Biochemist: Our target is the DNA/RNA-binding protein Alba from an unclassified Methanomassiliicoccales organism, possibly just one domain of it: MFEGNVMFVGKKPIMSYVLTAVPKLEELGGLTVRARGMSISKAVDIALILQDRYVKECHIDAIDIRTEVLDGENGEKVKVSSIEIRLSSPVTTAK

The starting binder is an antibody Fv: VH: EVQLVESGGGLVQPGGSLRLSCAASGYTSKYFANHWVRQAPGKGLEWVGYNSPYDGDTNYNEKFKGRFTISSDKSKNTAYLQMNSLRAEDTAVYYCSRGYPYGPFFYWGQGTLVTVSS VL: DIQMTQSPSSLSASVGDRVTITCRASQALDGFLAWYQQKPGKAPKLLIYSTEILQTGVPSRFSGSGSGTDFTLTISSLQPEDFATYYCQEEYNGVLTFGQGTKVEIK

Where do they meet?

Structural biologist: Every structure here is a model, and every binding effect is computed from those models, not measured. The site runs from Lys12 and Pro13 along a helix bearing Ile14, Met15, Ser16, Leu19, Val22 and Glu26, and takes in a second stretch from Arg53 to Glu57. Target residues have no prefix. Antibody residues take H: or L: for heavy or light, numbered sequentially along each chain.

Biochemist: The first round is H:Y31W and H:D55G. Would they strengthen the predicted grip?

Structural biologist: H:Tyr31 rests against Glu26, Val55 and Glu57, hydrogen bonding to the last, while H:Asp55 forms a salt bridge with Lys56. No, the predicted grip is far weaker. No reliable pose emerges, and I can't separate the bulkier ring from the missing charge.

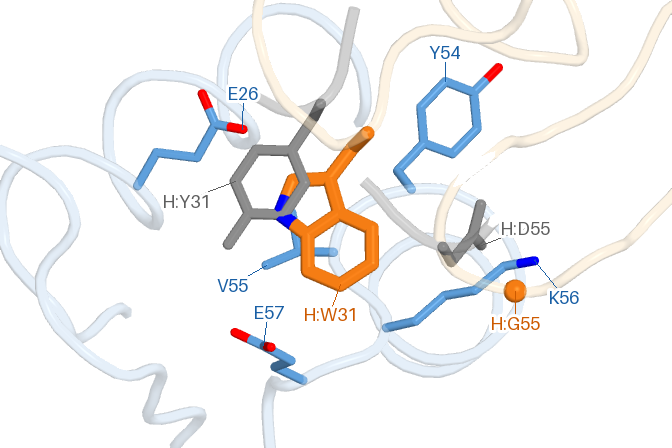
H:Y31W and H:D55G near Glu26, Lys56 and Glu57, with old side chains gray, new ones orange and target residues blue. The close-ups each come from a single predicted structure, whose polar contacts are dashed; the text follows the consensus of the predictions, so the two can differ.

Biochemist: Suppose we introduce H:F105L, L:F32G and L:T51E. Is binding predicted to drop?

Structural biologist: Only L:Phe32 has steady contacts, with Met15 and Leu19. Yes, it's predicted to drop. The glycine just grazes Met15, L:Glu51 reaches Pro13, and H:Leu105 stays clear. Elsewhere, contacts come and go, with H:Tyr27 losing its hydrogen bond to Glu26. No single cause stands out.

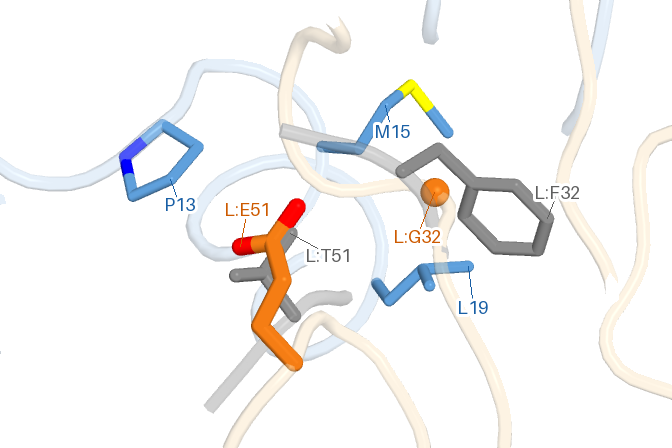
L:F32G and L:T51E with Pro13, Met15 and Leu19.

Biochemist: Next come H:Y102P, L:E52D and L:L96T. What do the originals touch, and what's the consequence?

Structural biologist: H:Tyr102 lies against Arg53 and Tyr54, L:Glu52 skims Lys12, Pro13 and Ser16, and L:Leu96 has no steady partner. Decline, predicted to be large. The variant can't be placed confidently. Proline may both remove aromatic packing and distort the CDR-H3 loop.

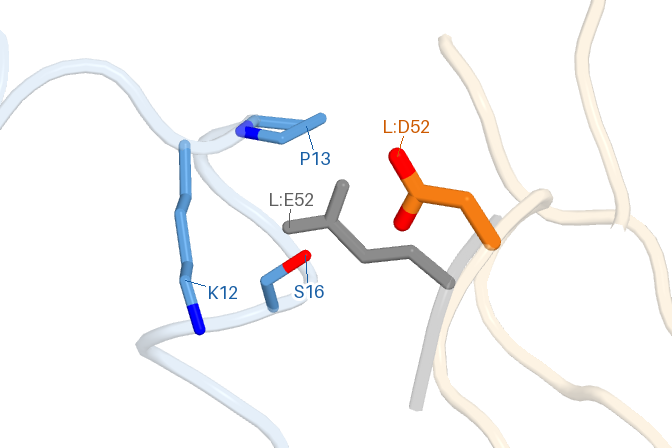
L:E52D beside Lys12, Pro13 and Ser16.

Biochemist: Are H:F105L, L:T51E and L:I53E predicted to make it bind better?

Structural biologist: Of the originals, only L:Ile53 steadily touches the target, at Ser16. Yes, predicted binding goes up, and this becomes the running best. L:Glu53 still leans on Ser16, now hydrogen bonds to it, and forms a salt bridge with Lys12. L:Glu51 meets Pro13, while L:Ser50 loses its bond to the Ser16 backbone. An acid plausibly suits the neighbouring lysine and hydroxyl better than isoleucine does, though its contribution isn't isolated.

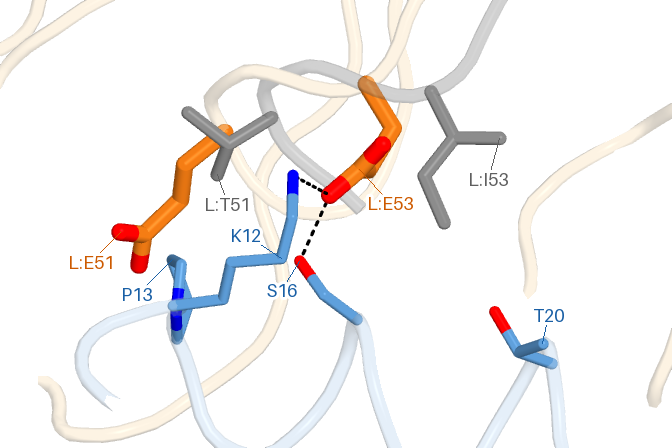
L:I53E and L:T51E with Lys12, Pro13 and Ser16.

Biochemist: On that background, what's the verdict on H:Y100F with L:S50D?

Structural biologist: H:Tyr100 nestles among Leu19, Val22 and Tyr54. L:Ser50 contacts Met15 and Ser16, hydrogen bonding to the Met15 backbone. Unfavorable: much weaker predicted binding, with no dependable pose. The tyrosine hydroxyl may matter, or aspartate may be costly to bury against the helix.

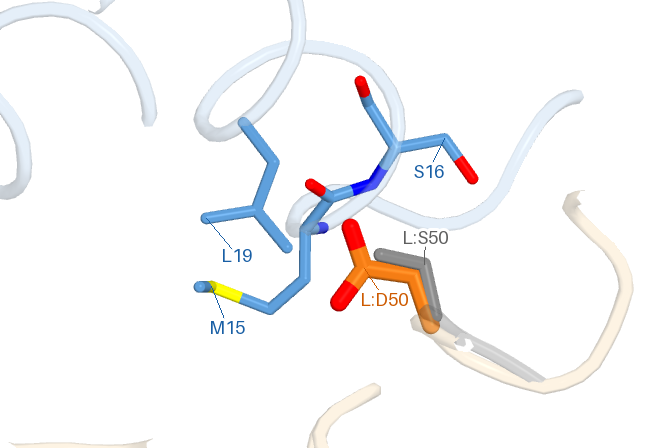
L:S50D laid onto the earlier design's pose, near Met15, Ser16 and Leu19.

Biochemist: Would H:Y31H and H:Y102E tighten the modelled hold?

Structural biologist: H:Tyr31 now spans Glu26, Tyr54, Val55 and Glu57, and H:Tyr102 covers Arg53 and Tyr54. No, the computed hold loosens greatly, and the pose is uncertain. Glutamate near Arg53 looks attractive, but any charge pairing may not repay the loss of two broad tyrosine surfaces.

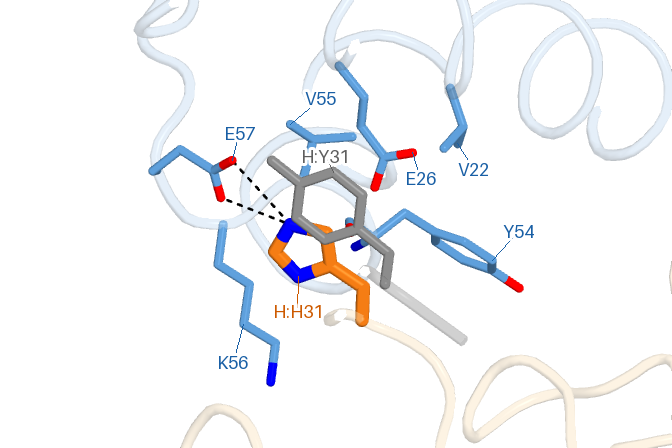
H:Y31H among Glu26, Tyr54, Val55 and Glu57.

Biochemist: Assume H:Y100R, H:Y102T and H:P104S. Is binding expected to fall?

Structural biologist: The two tyrosines cover Leu19, Val22, Arg53 and Tyr54 between them, and H:Pro104 touches Leu19. Yes, it's predicted to fall steeply. There's no trustworthy pose, but polar replacements probably make CDR-H3 a poor match for this largely hydrophobic patch.

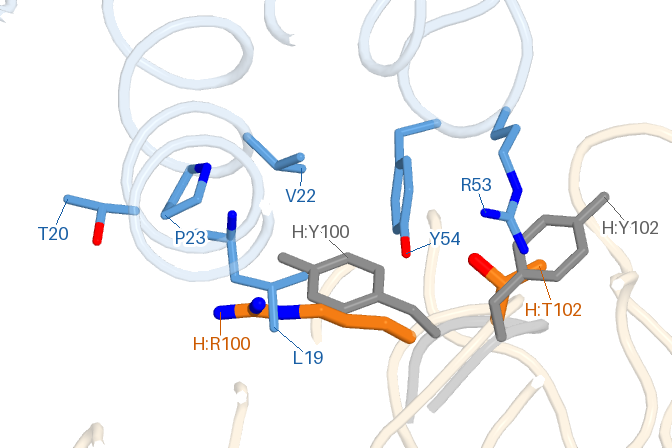
H:Y100R and H:Y102T overlaid on the earlier pose, with Leu19, Val22, Arg53 and Tyr54.

Biochemist: H:Y102H changes the ring on Arg53 and Tyr54, and L:S50T the serine on Met15 and Ser16. Their effect?

Structural biologist: None. Predicted binding is about level, so the running best stands. Histidine keeps both of the tyrosine's partners, and threonine touches Met15, Ser16 and Leu19 without the backbone hydrogen bond. A smaller flat ring may suffice at H:102, although opposing effects could be cancelling.

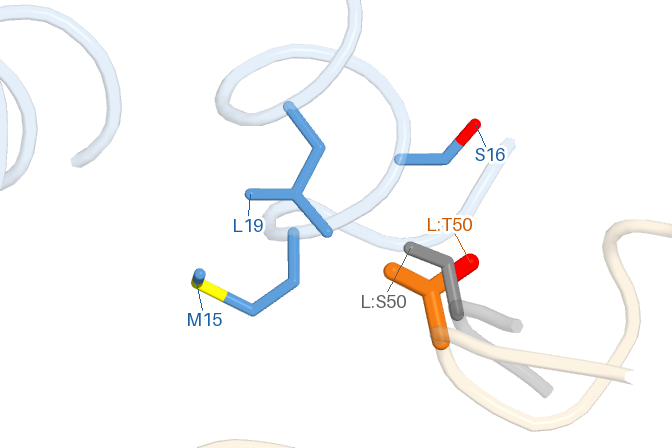
L:S50T beside Met15, Ser16 and Leu19.

Biochemist: With H:Y27F, H:S29W and L:Y49H, is it predicted to bind better?

Structural biologist: H:Tyr27 and H:Ser29 both hydrogen bond to Glu26, and the framework residue L:Tyr49 sits on Leu19. No, it's predicted to bind worse. L:His49 still reaches Leu19, but neither new heavy-chain residue holds a contact. Removing both hydroxyls from Glu26 may be the cost, or the smaller ring may cover Leu19 less well.

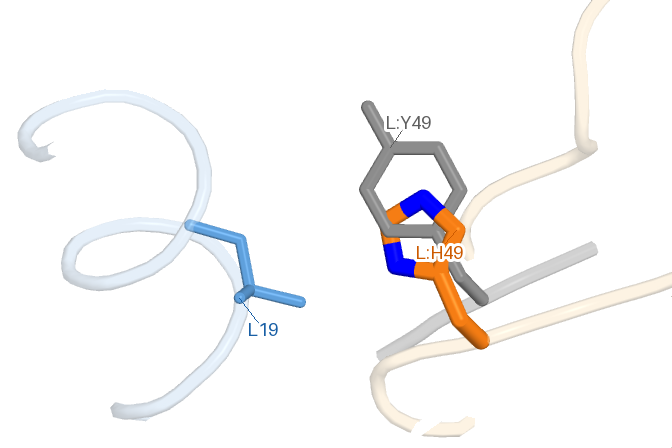
L:Y49H next to Leu19.

Biochemist: The next round brings H:Y100W, H:Y102K and L:S50N. What's the verdict?

Structural biologist: The tyrosines cover the patch from Leu19 and Val22 across to Arg53 and Tyr54, and the serine bonds to the Met15 backbone. Unfavorable: predicted binding is far weaker, with no credible pose. Tryptophan or asparagine could crowd the helix, and lysine could repel Arg53.

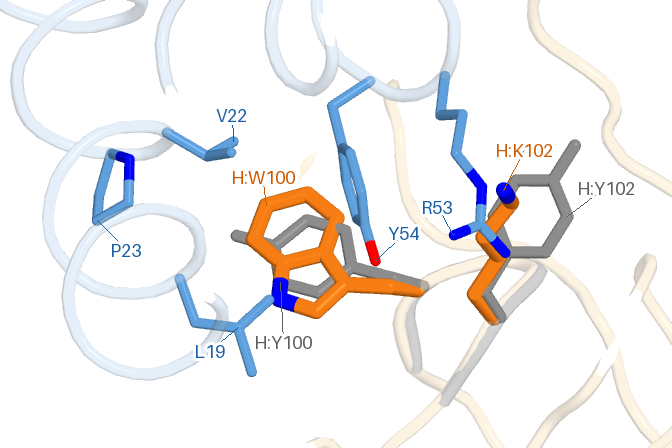
H:Y100W and H:Y102K overlaid on the earlier pose, with Leu19, Val22, Arg53 and Tyr54.

Biochemist: Would H:Y27R, L:F32G and L:Y49W strengthen the predicted grip?

Structural biologist: The outgoing residues contact Glu26, Met15 and Leu19, respectively. Yes, predicted binding strengthens, and all three mutations join the running best. L:Trp49 spans Ser16 and Leu19, and neighbouring L:Ser50 gains hydrogen bonds to Ser16's side chain and backbone. H:Arg27 has no steady partner and L:Gly32 only brushes Met15. The broader ring may seat the helix better, but the gain belongs to the set.

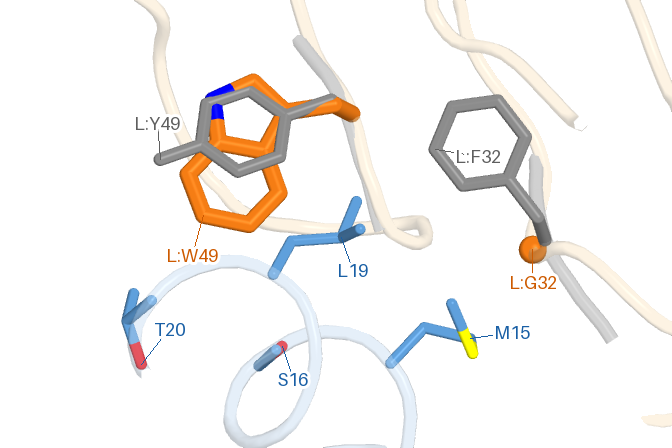
L:Y49W and L:F32G with Met15, Ser16 and Leu19.

Biochemist: Now add H:N34D and L:L96F to the running best. Is binding predicted to drop?

Structural biologist: Neither original residue steadily touches the target. No, it's predicted to rise, and both mutations are carried forward. The replacements make no steady contact either. Elsewhere, the H:Tyr102 backbone bonds to Tyr54 and L:Asp30 engages Ile14, while losses include L:Glu91's salt bridge to Arg53. The loops may settle differently, but direct contacts don't explain this gain.

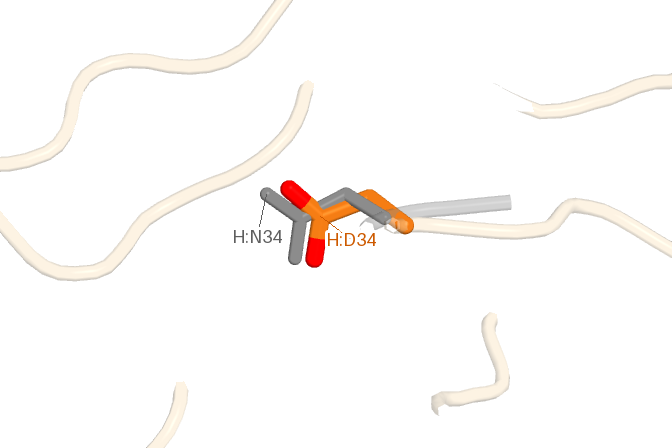
H:N34D, with no target residue close enough to draw.

Biochemist: How would you sum up the round with H:Y102D, L:W49F and L:E53Q?

Structural biologist: They replace the ring on Arg53 and Tyr54, the ring on Ser16 and Leu19, and an acid holding Lys12 and Ser16. Decline, predicted to be severe, with the pose unresolved. Reduced aromatic surface and a neutralized salt bridge could both contribute.

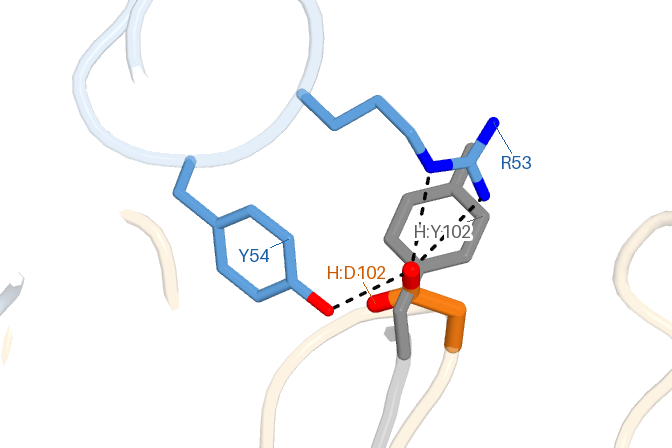
H:Y102D beside Arg53 and Tyr54.

Biochemist: Do H:S29T, H:Y31L and L:G31Y improve predicted binding?

Structural biologist: H:Ser29 bonds to Glu26, H:Tyr31 stretches from Glu26 to Glu57, and L:Gly31 skims Pro13 and Met15. No, modelled binding is far worse. Threonine keeps its bond and L:Tyr31 meets Met15, but leucine lets go of Val55 and Glu57, and H:Tyr54 loses Lys56. Leucine probably lacks the reach and hydroxyl to serve Glu57, though the added light-chain bulk could also hurt.

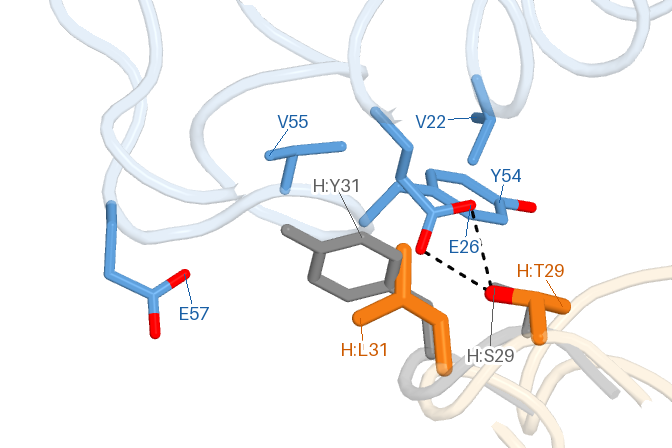
H:Y31L and H:S29T with Glu26, Tyr54, Val55 and Glu57.

Biochemist: Your verdict on H:Y102R, L:G32F and L:E51A?

Structural biologist: H:Tyr102 lies on Arg53 and Tyr54, L:Gly32 hardly reaches Met15, and L:Glu51 rests on Pro13. Unfavorable: much weaker predicted binding. Arginine keeps the backbone bond to Tyr54 but puts positive charge beside Arg53, a likely repulsion. Phenylalanine regains Met15, while alanine loses Pro13, L:Asp30 loses Ile14, and L:Asn93 loses its bond to Arg53.

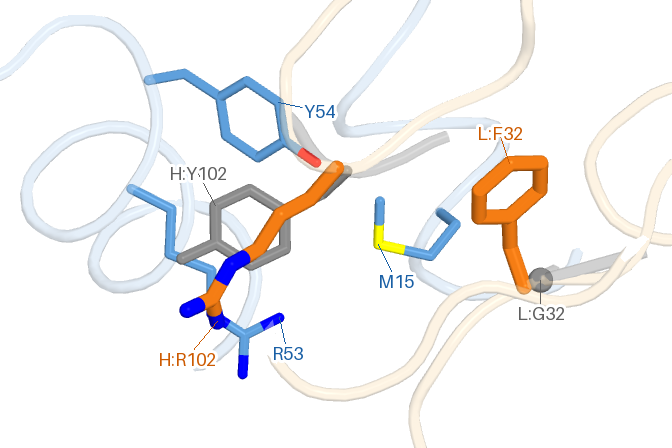
H:Y102R and L:G32F with Met15, Arg53 and Tyr54.

Biochemist: Would H:Y54F, H:Y100H and H:Y102E firm up the computed grip?

Structural biologist: H:Tyr54 lies against Lys56 and Glu57, hydrogen bonding to the former's backbone and the latter's side chain. The other two tyrosines meet at the target's Tyr54. No, the expected grip is far weaker, and no convincing pose appears. Losing a hydroxyl and shrinking the central packing together may be too much.

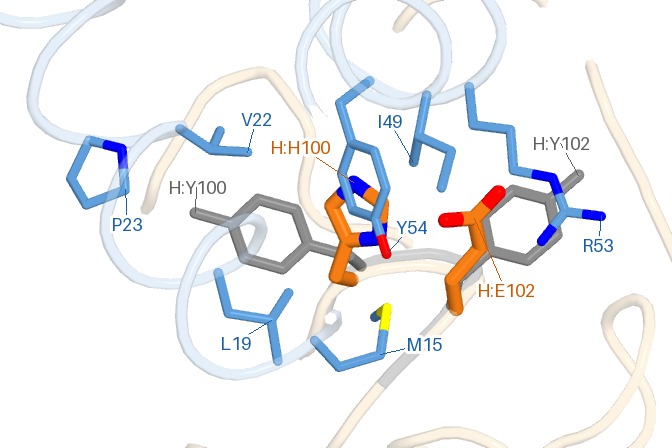
H:Y100H and H:Y102E laid onto the earlier pose, near Leu19, Val22, Arg53 and Tyr54.

Biochemist: Suppose H:Y54R and L:G31V go in. Does predicted binding fall?

Structural biologist: That's the tyrosine on Lys56 and Glu57, and the glycine near Pro13 and Met15. Yes, it's predicted to fall sharply. Arginine pairs with Glu57, valine touches Met15, and salt bridges to Lys56 and Arg53 appear elsewhere. But H:Lys30 loses its own bridge to Glu57, H:Tyr31 leaves Tyr54, and H:Tyr102 loses its backbone bond. The new charge pairs apparently don't replace the close fit.

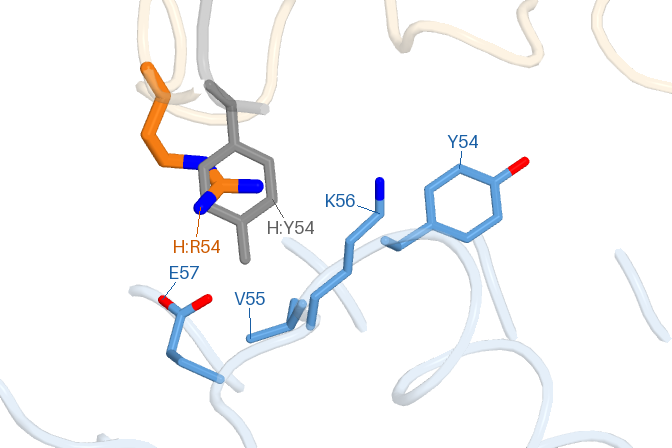
H:Y54R beside Tyr54, Val55, Lys56 and Glu57.

Biochemist: And L:D30H with L:E52M?

Structural biologist: L:Asp30 hugs Pro13 and Ile14 and bonds to the backbones of Ile14 and Met15. L:Glu52 pairs with Lys12 and touches Pro13. Decline, predicted to be large. Histidine merely brushes Met15, and methionine keeps Pro13 without the salt bridge. CDR-H3 contacts with Tyr54 and Leu19 also slip. Aspartate probably suits the exposed backbone amides where a helix begins, and methionine can't answer lysine's charge.

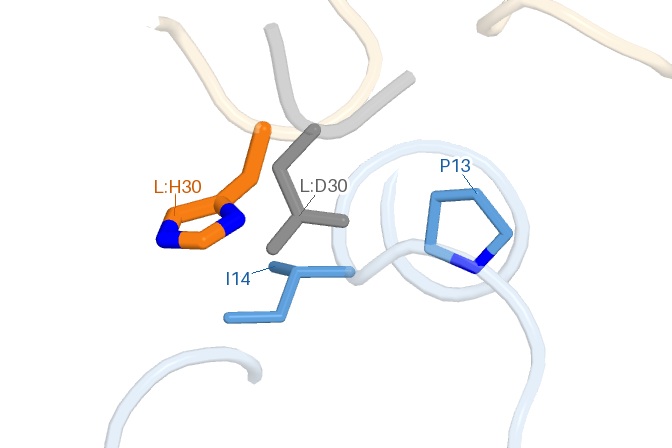
L:D30H next to Pro13 and Ile14.

Biochemist: Which design comes out best overall?

Structural biologist: The one carrying H:Y27R, H:N34D, H:F105L, L:F32G, L:Y49W, L:T51E, L:I53E and L:L96F. It has a confidently modelled interface and is predicted to bind far better than the start: VH: EVQLVESGGGLVQPGGSLRLSCAASGRTSKYFADHWVRQAPGKGLEWVGYNSPYDGDTNYNEKFKGRFTISSDKSKNTAYLQMNSLRAEDTAVYYCSRGYPYGPLFYWGQGTLVTVSS VL: DIQMTQSPSSLSASVGDRVTITCRASQALDGGLAWYQQKPGKAPKLLIWSEEELQTGVPSRFSGSGSGTDFTLTISSLQPEDFATYYCQEEYNGVFTFGQGTKVEIK

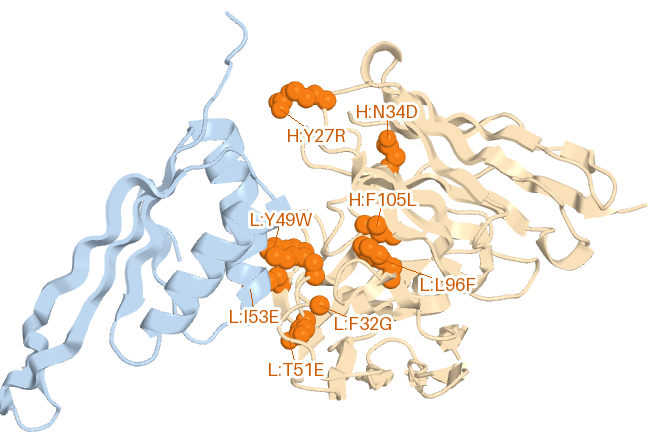
The final complex, with the target pale blue, the binder pale orange and side chains that differ from the start as orange spheres.

Biochemist: So what does this target want from a binder?

Structural biologist: The mutations come in groups, so individual preferences are inferences. The predictions favor an aromatic core: H:Tyr100 on Leu19, Val22 and Tyr54, tyrosine or perhaps histidine at H:102 against Arg53, and L:Trp49 over Ser16 and Leu19.

On one flank they favor acids, with L:Glu52 and L:Glu53 at Lys12, L:Glu51 against Pro13, and L:Asp30 at the start of the helix. Nearby, L:50 suits a small hydroxyl side chain. On the other flank, H:Tyr31 and H:Tyr54 combine packing with hydrogen bonds to Glu57, supported by H:Ser29 at Glu26, H:Lys30 at Glu57 and H:Asp55 at Lys56.

They disfavor variants that put either charge at H:102, add bulk at L:31, strip acids from around Lys12, or replace the tyrosines at H:31, H:54 or H:100, even when a new salt bridge is on offer.